# Designing a minibinder against a YkoP-like protein

The target was a YkoP-like domain-containing protein from Eubacteriales.

Target sequence: MIKRLIAPVFILWEKIFSRLNDIYTVENSPYGLLRMSIHPYSGDPLPLEDGSTLQPGEYVAELHISNTVIYSGKVGNVTVASDIHLLPLFREEMHNLARLARDGRLDPRVKALWGVTLFGPGVKRMGFQLRPLPSGKNATMLKAWMGFLRWIFSPPTARKRSRTSAARQAQEFWMSIKHLVEKYGN

Starting binder sequence: SAKAEFRARKNAAIDRASALLQRVDEVSPEGKPALLKEVQEGRRVTQALIEENRRNNPPDDREALKTEENLGFVIDHYDDMIKRLRQ

In silico complex, binder last:
């Protein structure tokens, strides 16, 4: 029984690990803060701002915050002690990403930015849509496994910071590339 | 200058909100009422900064709009802290 559960999880882990090997710092990132991984979306369909729907198999840019930059404790002249300190910096990273998309420098297959975060205020103000991760036995196991893998591949200080945020609800966040360019492309 | 002074007060509001968030994450049930008062005061001060920024700048000033968005993120965090402290 354990081997039968491990084999599917190991195959999923291998697929996720392969995608994580393509995580790279966004071109011209002003602070080196934003990293991304471009891959096919595998979750439930995502409603987009224009009324269309992003389907499984369509491409997303999964967003990550650089743990090295965060745990250095400073970004430029800003001391990073909490998510509140990160929001202005992340907004500048979003402006950069929108310019890349506008200028044809983002992979044209990408239809949306996507990620999973422990619930954080302000994400909606940045233009992201939010949705709780799907519930259910298989969805719960997948969510726990995804959180475990993300925690495992983070630096030790990132795991401590993740434990500090453990009370927050995990949510999917996303924004279409069109909306990104409209909101941040100037 | 007046702009540099306002920027310093804005940064202090961000630092204040960050410090309060750490305390909200650690607070005991017995400490929640007192902390709620501090969080509500921090929110009031932050909202006053938003209103001051609006009064002192044209409505289409790009730097003022960025400041309003940044302070809006702080308000979003205060609203979440208040919700958590009332639970």
């Amino acid at each position: 029984m354990i081997k039968r559960l491990i084999a599917p999880v190991f195959i999923l882990w291998e697929k996720i690990f392969s995608r994580l090997n393509d995580i790279y710092t966004v071109e011209n990132s002003p602070y080196g803060l934003l990293r991304m991984s471009i891959h096919p979306y595998s979750g439930d369909p995502l409603p987009l701002e224009d009324g269309s729907t992003l389907q499984p198999g369509e491409y997303v840019a999964e967003l990550h915050i650089s743990n090295t930059v965060i745990y250095s404790g400073k970004v430029g002249n800003v001391t990073v002690a909490s998510d509140i300190h990160l929001l202005p910096l992340f907004r500048e990273e979003m402006h950069n990403l929108a310019r890349l998309a506008r200028d044809g420098r983002l992979d044209p297959r990408v239809k949306a930015l996507w990620g999973v975060t422990l619930f954080g205020p302000g994400v909606k103000r940045m233009g992201f849509q939010l949705r709780p991760l799907p519930s259910g036995k298989n969805a719960t196991m997948l969510k726990a496994w995804m959180g475990f893998l993300r925690w495992i591949f983070s630096p030790p200080t990132a795991r401590k910071r993740s434990r500090t945020s453990a009370a927050r609800q995990a949510q999917e966040f996303w924004m279409s590339i069109k909306h990104l360019v409209e909101k941040y492309g100037n | 200058s007046a702009k540099a002074e306002f920027r310093a007060r804005k940064n202090a509001a961000i630092d204040r909100a960050s410090a309060l968030l750490q305390r909200v994450d650690e607070v005991s049930p017995e400490g929640k009422p007192a902390l709620l008062k501090e969080v509500q005061e921090g929110r009031r001060v932050t909202q006053a900064l938003i209103e001051e920024n609006r009064r002192n700048n044209p409505p289409d000033d790009r730097e003022a709009l960025k400041t309003e968005e940044n302070l809006g993120f702080v308000i979003d965090h205060y609203d979440d802290m208040i919700k958590r402290l009332r639970q």

All structures and binding outcomes here were predicted by computation, and none was measured.

## Mutant 1

The binder bearing arginine 62 to asparagine and glutamate 69 to arginine was predicted to engage the target far less tightly than its parent, the starting design. In the parent's helix 3, Arg62 only grazed target Asn186, but Glu69 formed a salt bridge with target Arg91. The mutant could not be placed reliably, perhaps because reversing that charge turned attraction into repulsion.

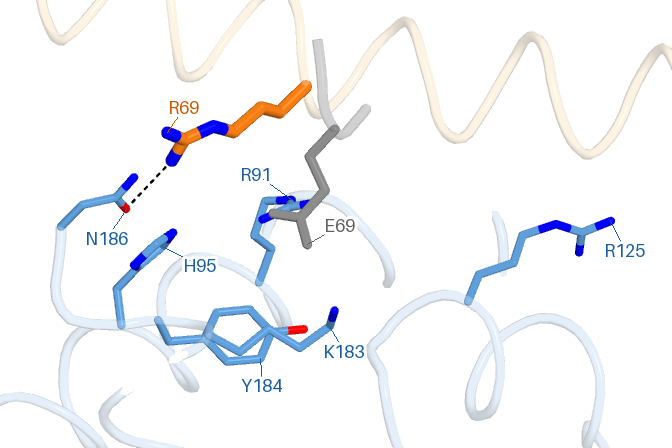
Glutamate 69 to arginine, with the old side chain in gray, the new one in orange, and target residues including Arg91 and Arg125 in blue. In every panel, a dashed line is a polar contact in that particular model; the text counts only contacts that most of the models share.

## Mutant 2

When asparagine 70 to phenylalanine and histidine 77 to methionine were introduced, predicted binding declined sharply. On helix 3, Asn70 had rested on target Pro88 and hydrogen-bonded to target Arg91. His77 had lain against target Ile84 and Pro121, hydrogen-bonding to the proline's backbone. No dependable complex emerged, possibly because nonpolar side chains could not replace those bonds.

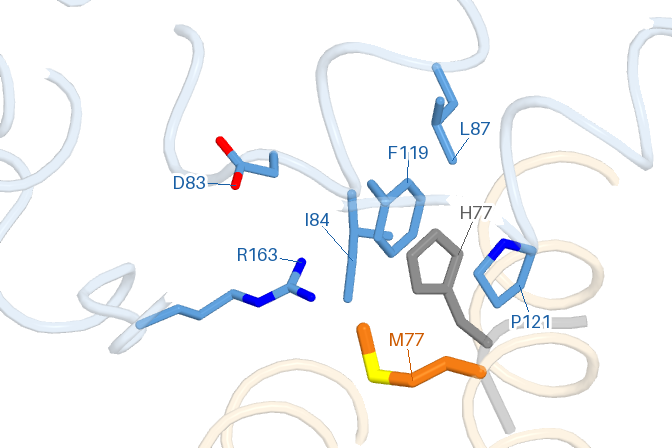
Histidine 77 to methionine, with target Ile84, Leu87 and Pro121.

## Mutant 3

The mutant with aspartate 15 to glutamine, histidine 77 to leucine and aspartate 80 to serine was modelled as a far worse binder than the parent. Asp15, on helix 1, had hydrogen-bonded to target His85, while His77 and Asp80 had both met target Pro121. Disturbed packing around that proline may have contributed, although the mutant's position was uncertain.

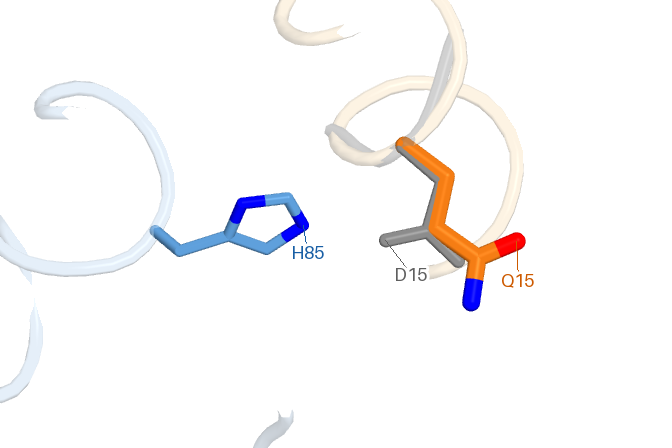
Aspartate 15 to glutamine beside target His85, with the mutant laid onto the parent's pose.

## Mutant 4

With aspartate 15 to arginine, leucine 21 to arginine and phenylalanine 73 to serine, the binder was expected to show much weaker binding than the parent. Leu21 on helix 1 had covered target Ile84, and Phe73 on helix 3 had nestled against target Leu87, Gly122 and Met126. Charged or small polar replacements probably suited this hydrophobic surface poorly, and no convincing binding mode appeared.

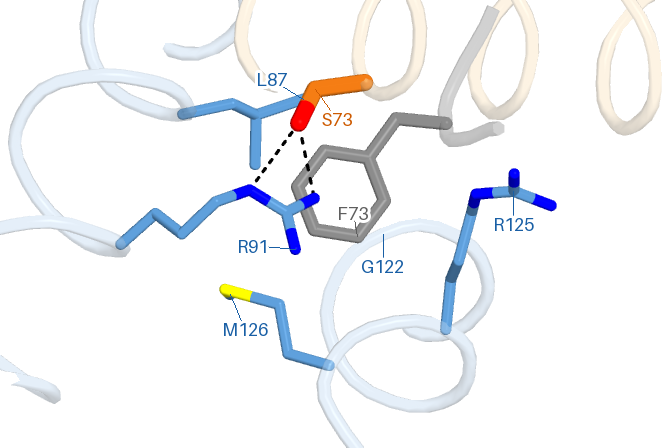
Phenylalanine 73 to serine, with target Leu87, Gly122 and Met126.

## Mutant 5

Honestly, serine 18 to glutamine with aspartate 76 to tyrosine looked like a large step backward in the prediction. Ser18 on helix 1 had hydrogen-bonded to target Ser82 and His85, and Asp76 on helix 3 had formed a salt bridge with target Arg125. Tyrosine lacked the charge and glutamine may have been too long, but there was no trustworthy pose to inspect.

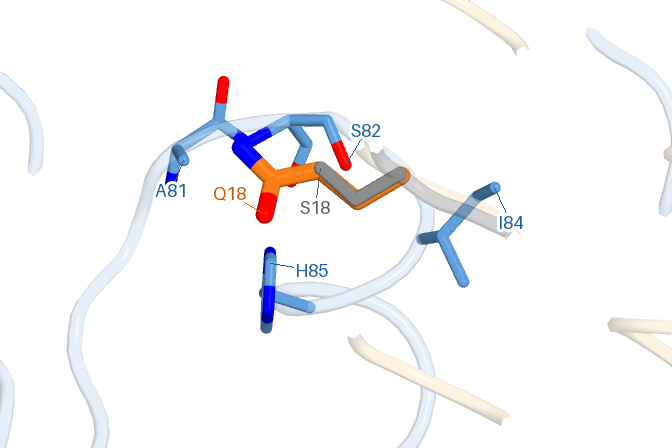
Serine 18 to glutamine near target Ser82 and His85, with the mutant laid onto the parent's pose.

## Mutant 6

For glutamine 22 to tyrosine and glycine 72 to glutamate, the computed call was that binding stayed about flat. The binder shifted, and its residue 22 brushed target Arg161 instead of Ala81. Glu72 formed a salt bridge with target Arg125 where glycine had offered a backbone hydrogen bond. Binder Asp25 also paired with target Arg168, while binder Asp76 left target Gly122. The added salt bridges brought no evident net benefit, and the starting design remained the parent.

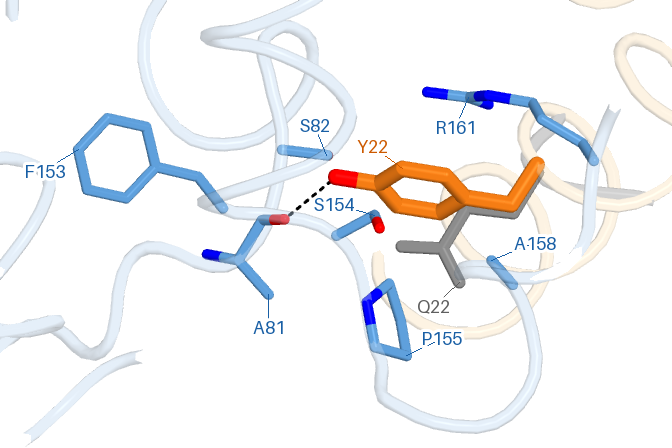
Glutamine 22 to tyrosine near target Ala81 and Arg161, with the parent laid onto the new pose.

## Mutant 7

The binder bearing threonine 67 to serine, aspartate 80 to glutamate and lysine 83 to glutamate was predicted to engage the target more tightly than the parent. On helix 3, Glu80 stayed against target Pro121 and, being one methylene longer, reached target Arg168 to form a salt bridge. Binder Arg84 no longer sat near that like charge, and binder Glu69 and Phe73 gained packing against target Arg125 and Pro88, respectively.

Binder positions 67 and 83 had no persistent target contact before or after. Better charge pairing around target Arg168 was therefore a plausible cause, though no change was tested alone. All three were carried forward in the new parent.

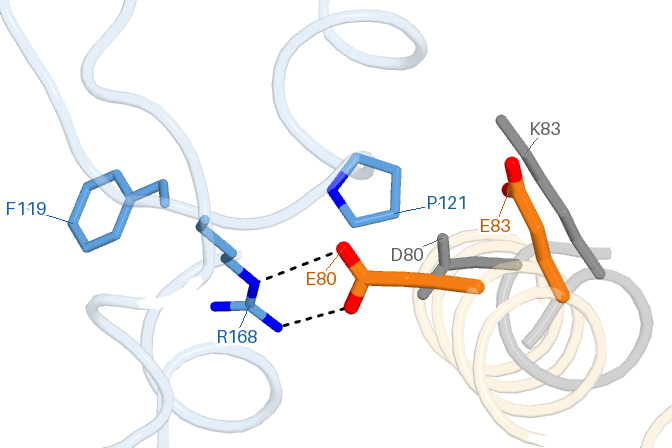
Aspartate 80 to glutamate and lysine 83 to glutamate, with target Phe119, Pro121 and Arg168.

## Mutant 8

When aspartate 15 to asparagine, lysine 66 to glutamate and aspartate 76 to glutamate were introduced, modelled binding declined steeply. Asn15 kept the hydrogen bond to target His85, and Glu76 kept the salt bridge to target Arg125. On helix 3, however, Glu66 lost lysine's salt bridge with target Glu92 and hydrogen-bonded to target His95. The binder moved, and its Phe73 came away from target Pro88 and Met126. That lost packing may have outweighed a new salt bridge between binder Glu69 and target Lys183.

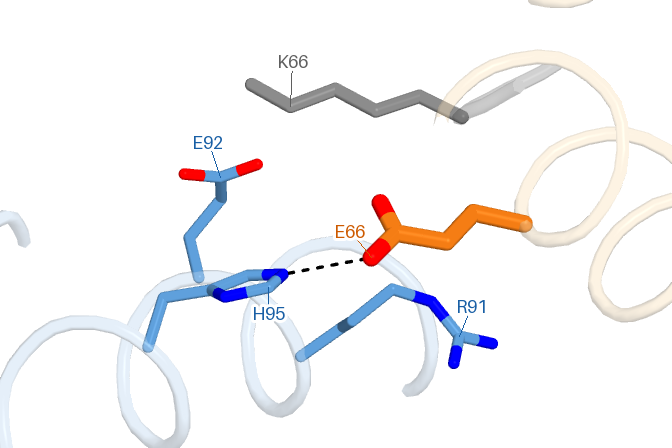
Lysine 66 to glutamate, with target Arg91, Glu92 and His95.

## Mutant 9

The mutant with glutamine 22 to glutamate and aspartate 25 to threonine was computed to be a much worse binder than the parent. These helix 1 residues had leaned on target Lys160 and Thr164, respectively. The mutant had no well-defined placement, and those modest contacts did not explain so large a loss.

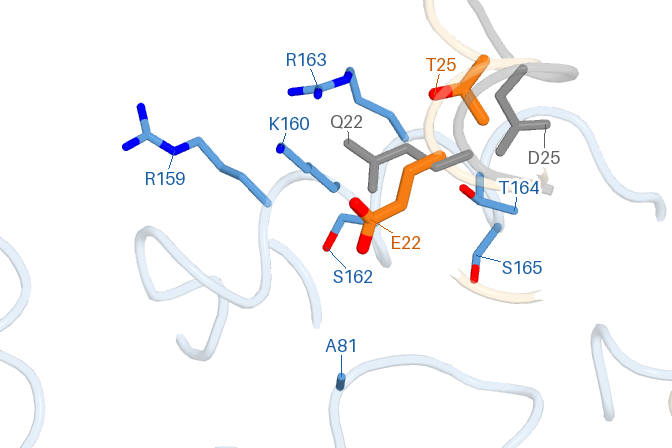
Glutamine 22 to glutamate and aspartate 25 to threonine, with target Lys160 and Thr164.

## Mutant 10

With serine 18 to asparagine, leucine 21 to lysine and glutamate 80 to alanine, the binder was expected to show weaker binding than the parent. Asn18 preserved the hydrogen bond to target Ser82. Lys21 formed a salt bridge with target Asp83, whereas leucine had only skimmed target Arg168. Ala80 still touched target Pro121 but could not pair with Arg168, which may have cost more than the lysine supplied.

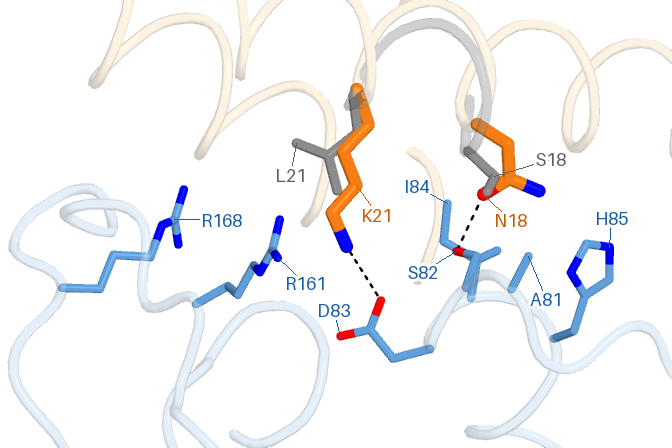
Serine 18 to asparagine and leucine 21 to lysine, with target Ser82, Asp83 and Arg168.

## Mutant 11

Frankly, combining serine 18 to asparagine, leucine 21 to lysine and lysine 66 to leucine looked like a major setback for predicted binding. Lys66 had lain along target Arg91 and paired with target Glu92. The same helix 1 changes had allowed a defined complex in mutant 10, but none formed here. That cast suspicion on Leu66, at least in this combination.

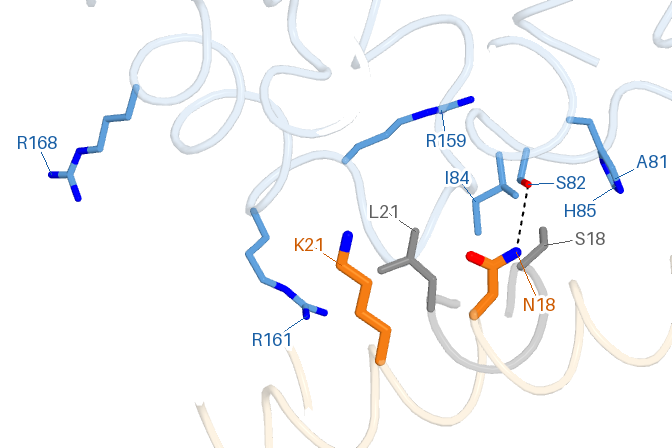
Serine 18 to asparagine and leucine 21 to lysine, with target Ser82, Ile84 and His85.

## Mutant 12

For aspartate 15 to tyrosine and histidine 77 to valine, the computed call was that binding was far down. Tyrosine may have been too bulky for aspartate's place beside target His85, and valine too short to span target Ile84 and Pro121 as histidine had. No reliable structure was available to separate these possibilities.

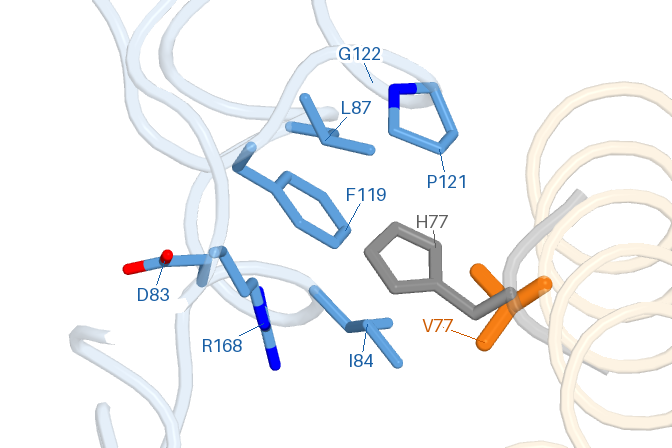
Histidine 77 to valine, with target Ile84, Leu87 and Pro121.

## Mutant 13

The binder bearing serine 28 to glycine and valine 74 to alanine was predicted to engage the target far more tightly than the parent. The contacts did not explain this. Both before and after, binder loop residue 28 made no lasting target contact, and residue 74 on helix 3 only grazed target Ile84. Glycine might have eased a turn, and alanine, a better helix former than valine, might have steadied helix 3. Both changes were carried forward in the new parent.

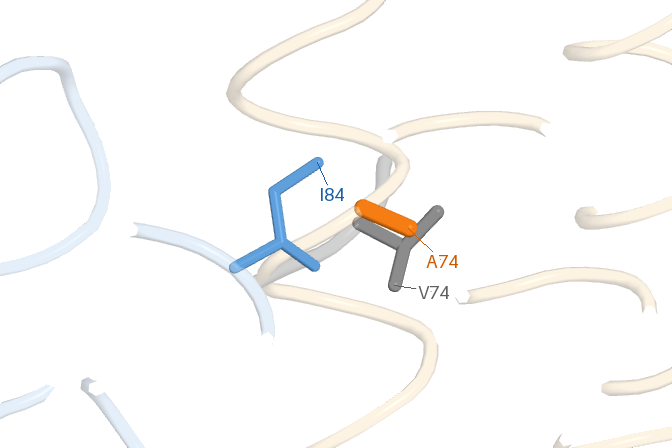
Valine 74 to alanine, with target Ile84.

## Mutant 14

When isoleucine 14 to asparagine, aspartate 25 to glutamine and alanine 74 to tryptophan were introduced, predicted binding fell heavily. On helix 1, Ile14 had rested against target His85 and Asp25 against target Thr164. Asparagine offered less nonpolar surface, and tryptophan may have crowded the space near target Ile84, but the bound arrangement remained unresolved.

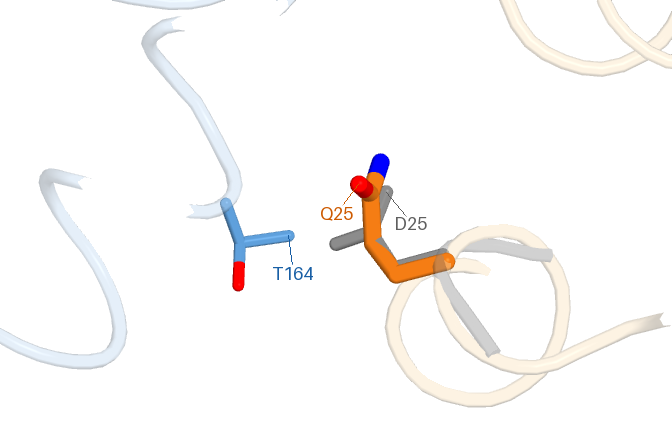
Aspartate 25 to glutamine beside target Thr164, with the mutant laid onto the parent's pose.

## Mutant 15

The mutant with lysine 66 to tyrosine, asparagine 70 to tyrosine and phenylalanine 73 to isoleucine was modelled as a far worse binder than the parent. Lys66 and Asn70 had both engaged target Arg91, while Phe73 had spread across target Leu87, Pro88, Gly122, Arg125 and Met126. No credible complex resulted, perhaps because the tyrosines were too bulky or isoleucine could not fill the ring's place.

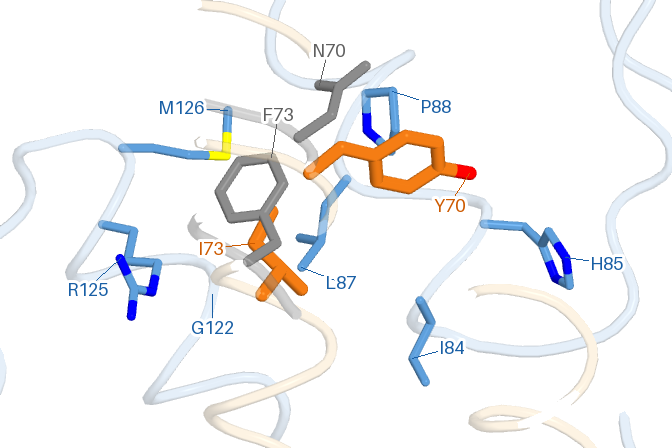
Asparagine 70 to tyrosine and phenylalanine 73 to isoleucine, with target Leu87, Pro88 and Met126.

## Mutant 16

With aspartate 25 to lysine and asparagine 70 to valine, the binder was expected to show much weaker binding than the parent. Val70 still met target Pro88 but could not hydrogen-bond to target Arg91. The binder shifted, with Lys25 touching target Pro155 instead of Thr164. Helix 1 gained contacts with target Ile84 and His85, but these apparently did not compensate as binder Phe73 left target Pro88 and Met126.

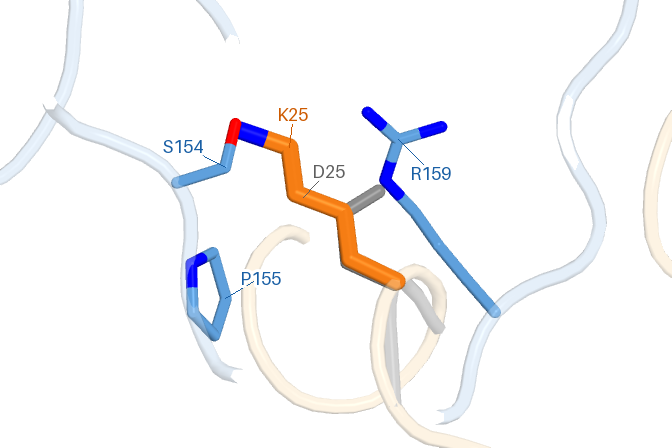
Aspartate 25 to lysine near target Ser154, Pro155 and Arg159, with the parent laid onto the new pose.

## The final design

Mutant 13 was the best overall, with far stronger predicted binding than the start. It carried serine 28 to glycine, threonine 67 to serine, valine 74 to alanine, aspartate 80 to glutamate and lysine 83 to glutamate.

Final binder sequence: SAKAEFRARKNAAIDRASALLQRVDEVGPEGKPALLKEVQEGRRVTQALIEENRRNNPPDDREALKSEENLGFAIDHYDEMIERLRQ

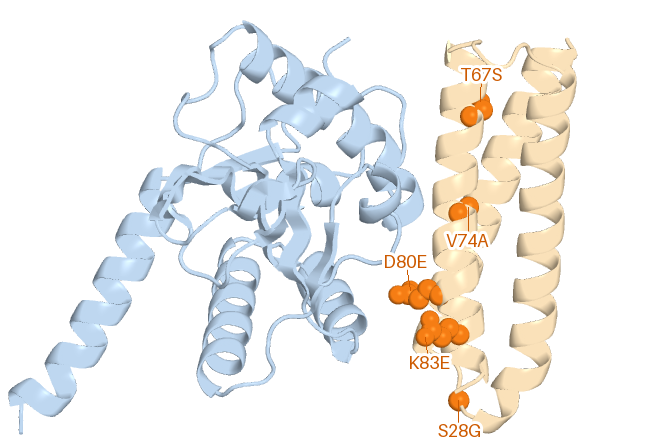
The whole final complex, with the target in pale blue, the binder in pale orange and the side chains that differ from the start as orange spheres.

## What the predictions favored

The predictions favored an interface carried mainly by binder helix 3. Its aromatic Phe73 covered the target patch around Leu87, Pro88 and Met126, its His77 ring lay on target Ile84 and Pro121, and its small polar Asn70 hydrogen-bonded to target Arg91. Acidic side chains at binder positions 69, 76 and 80 paired with target Arg91, Arg125 and Arg168, with glutamate providing the reach at 80.

On helix 1, the favored pattern was nonpolar Ile14 and hydrogen-bonding Asp15 at target His85, a small polar residue at 18 for target Ser82, and Asp25 beside target Thr164. The binder's small Gly28 and Ala74 were favored as a pair despite making little contact.

Changes to avoid included removing the binder's interface acids, replacing its Lys66, Asn70, Phe73 or His77, and adding bulk at position 74. Each warning came from combined changes and remained an inference. Overall, the predictions favored keeping binder Phe73 fully seated over adding contacts that came at its expense.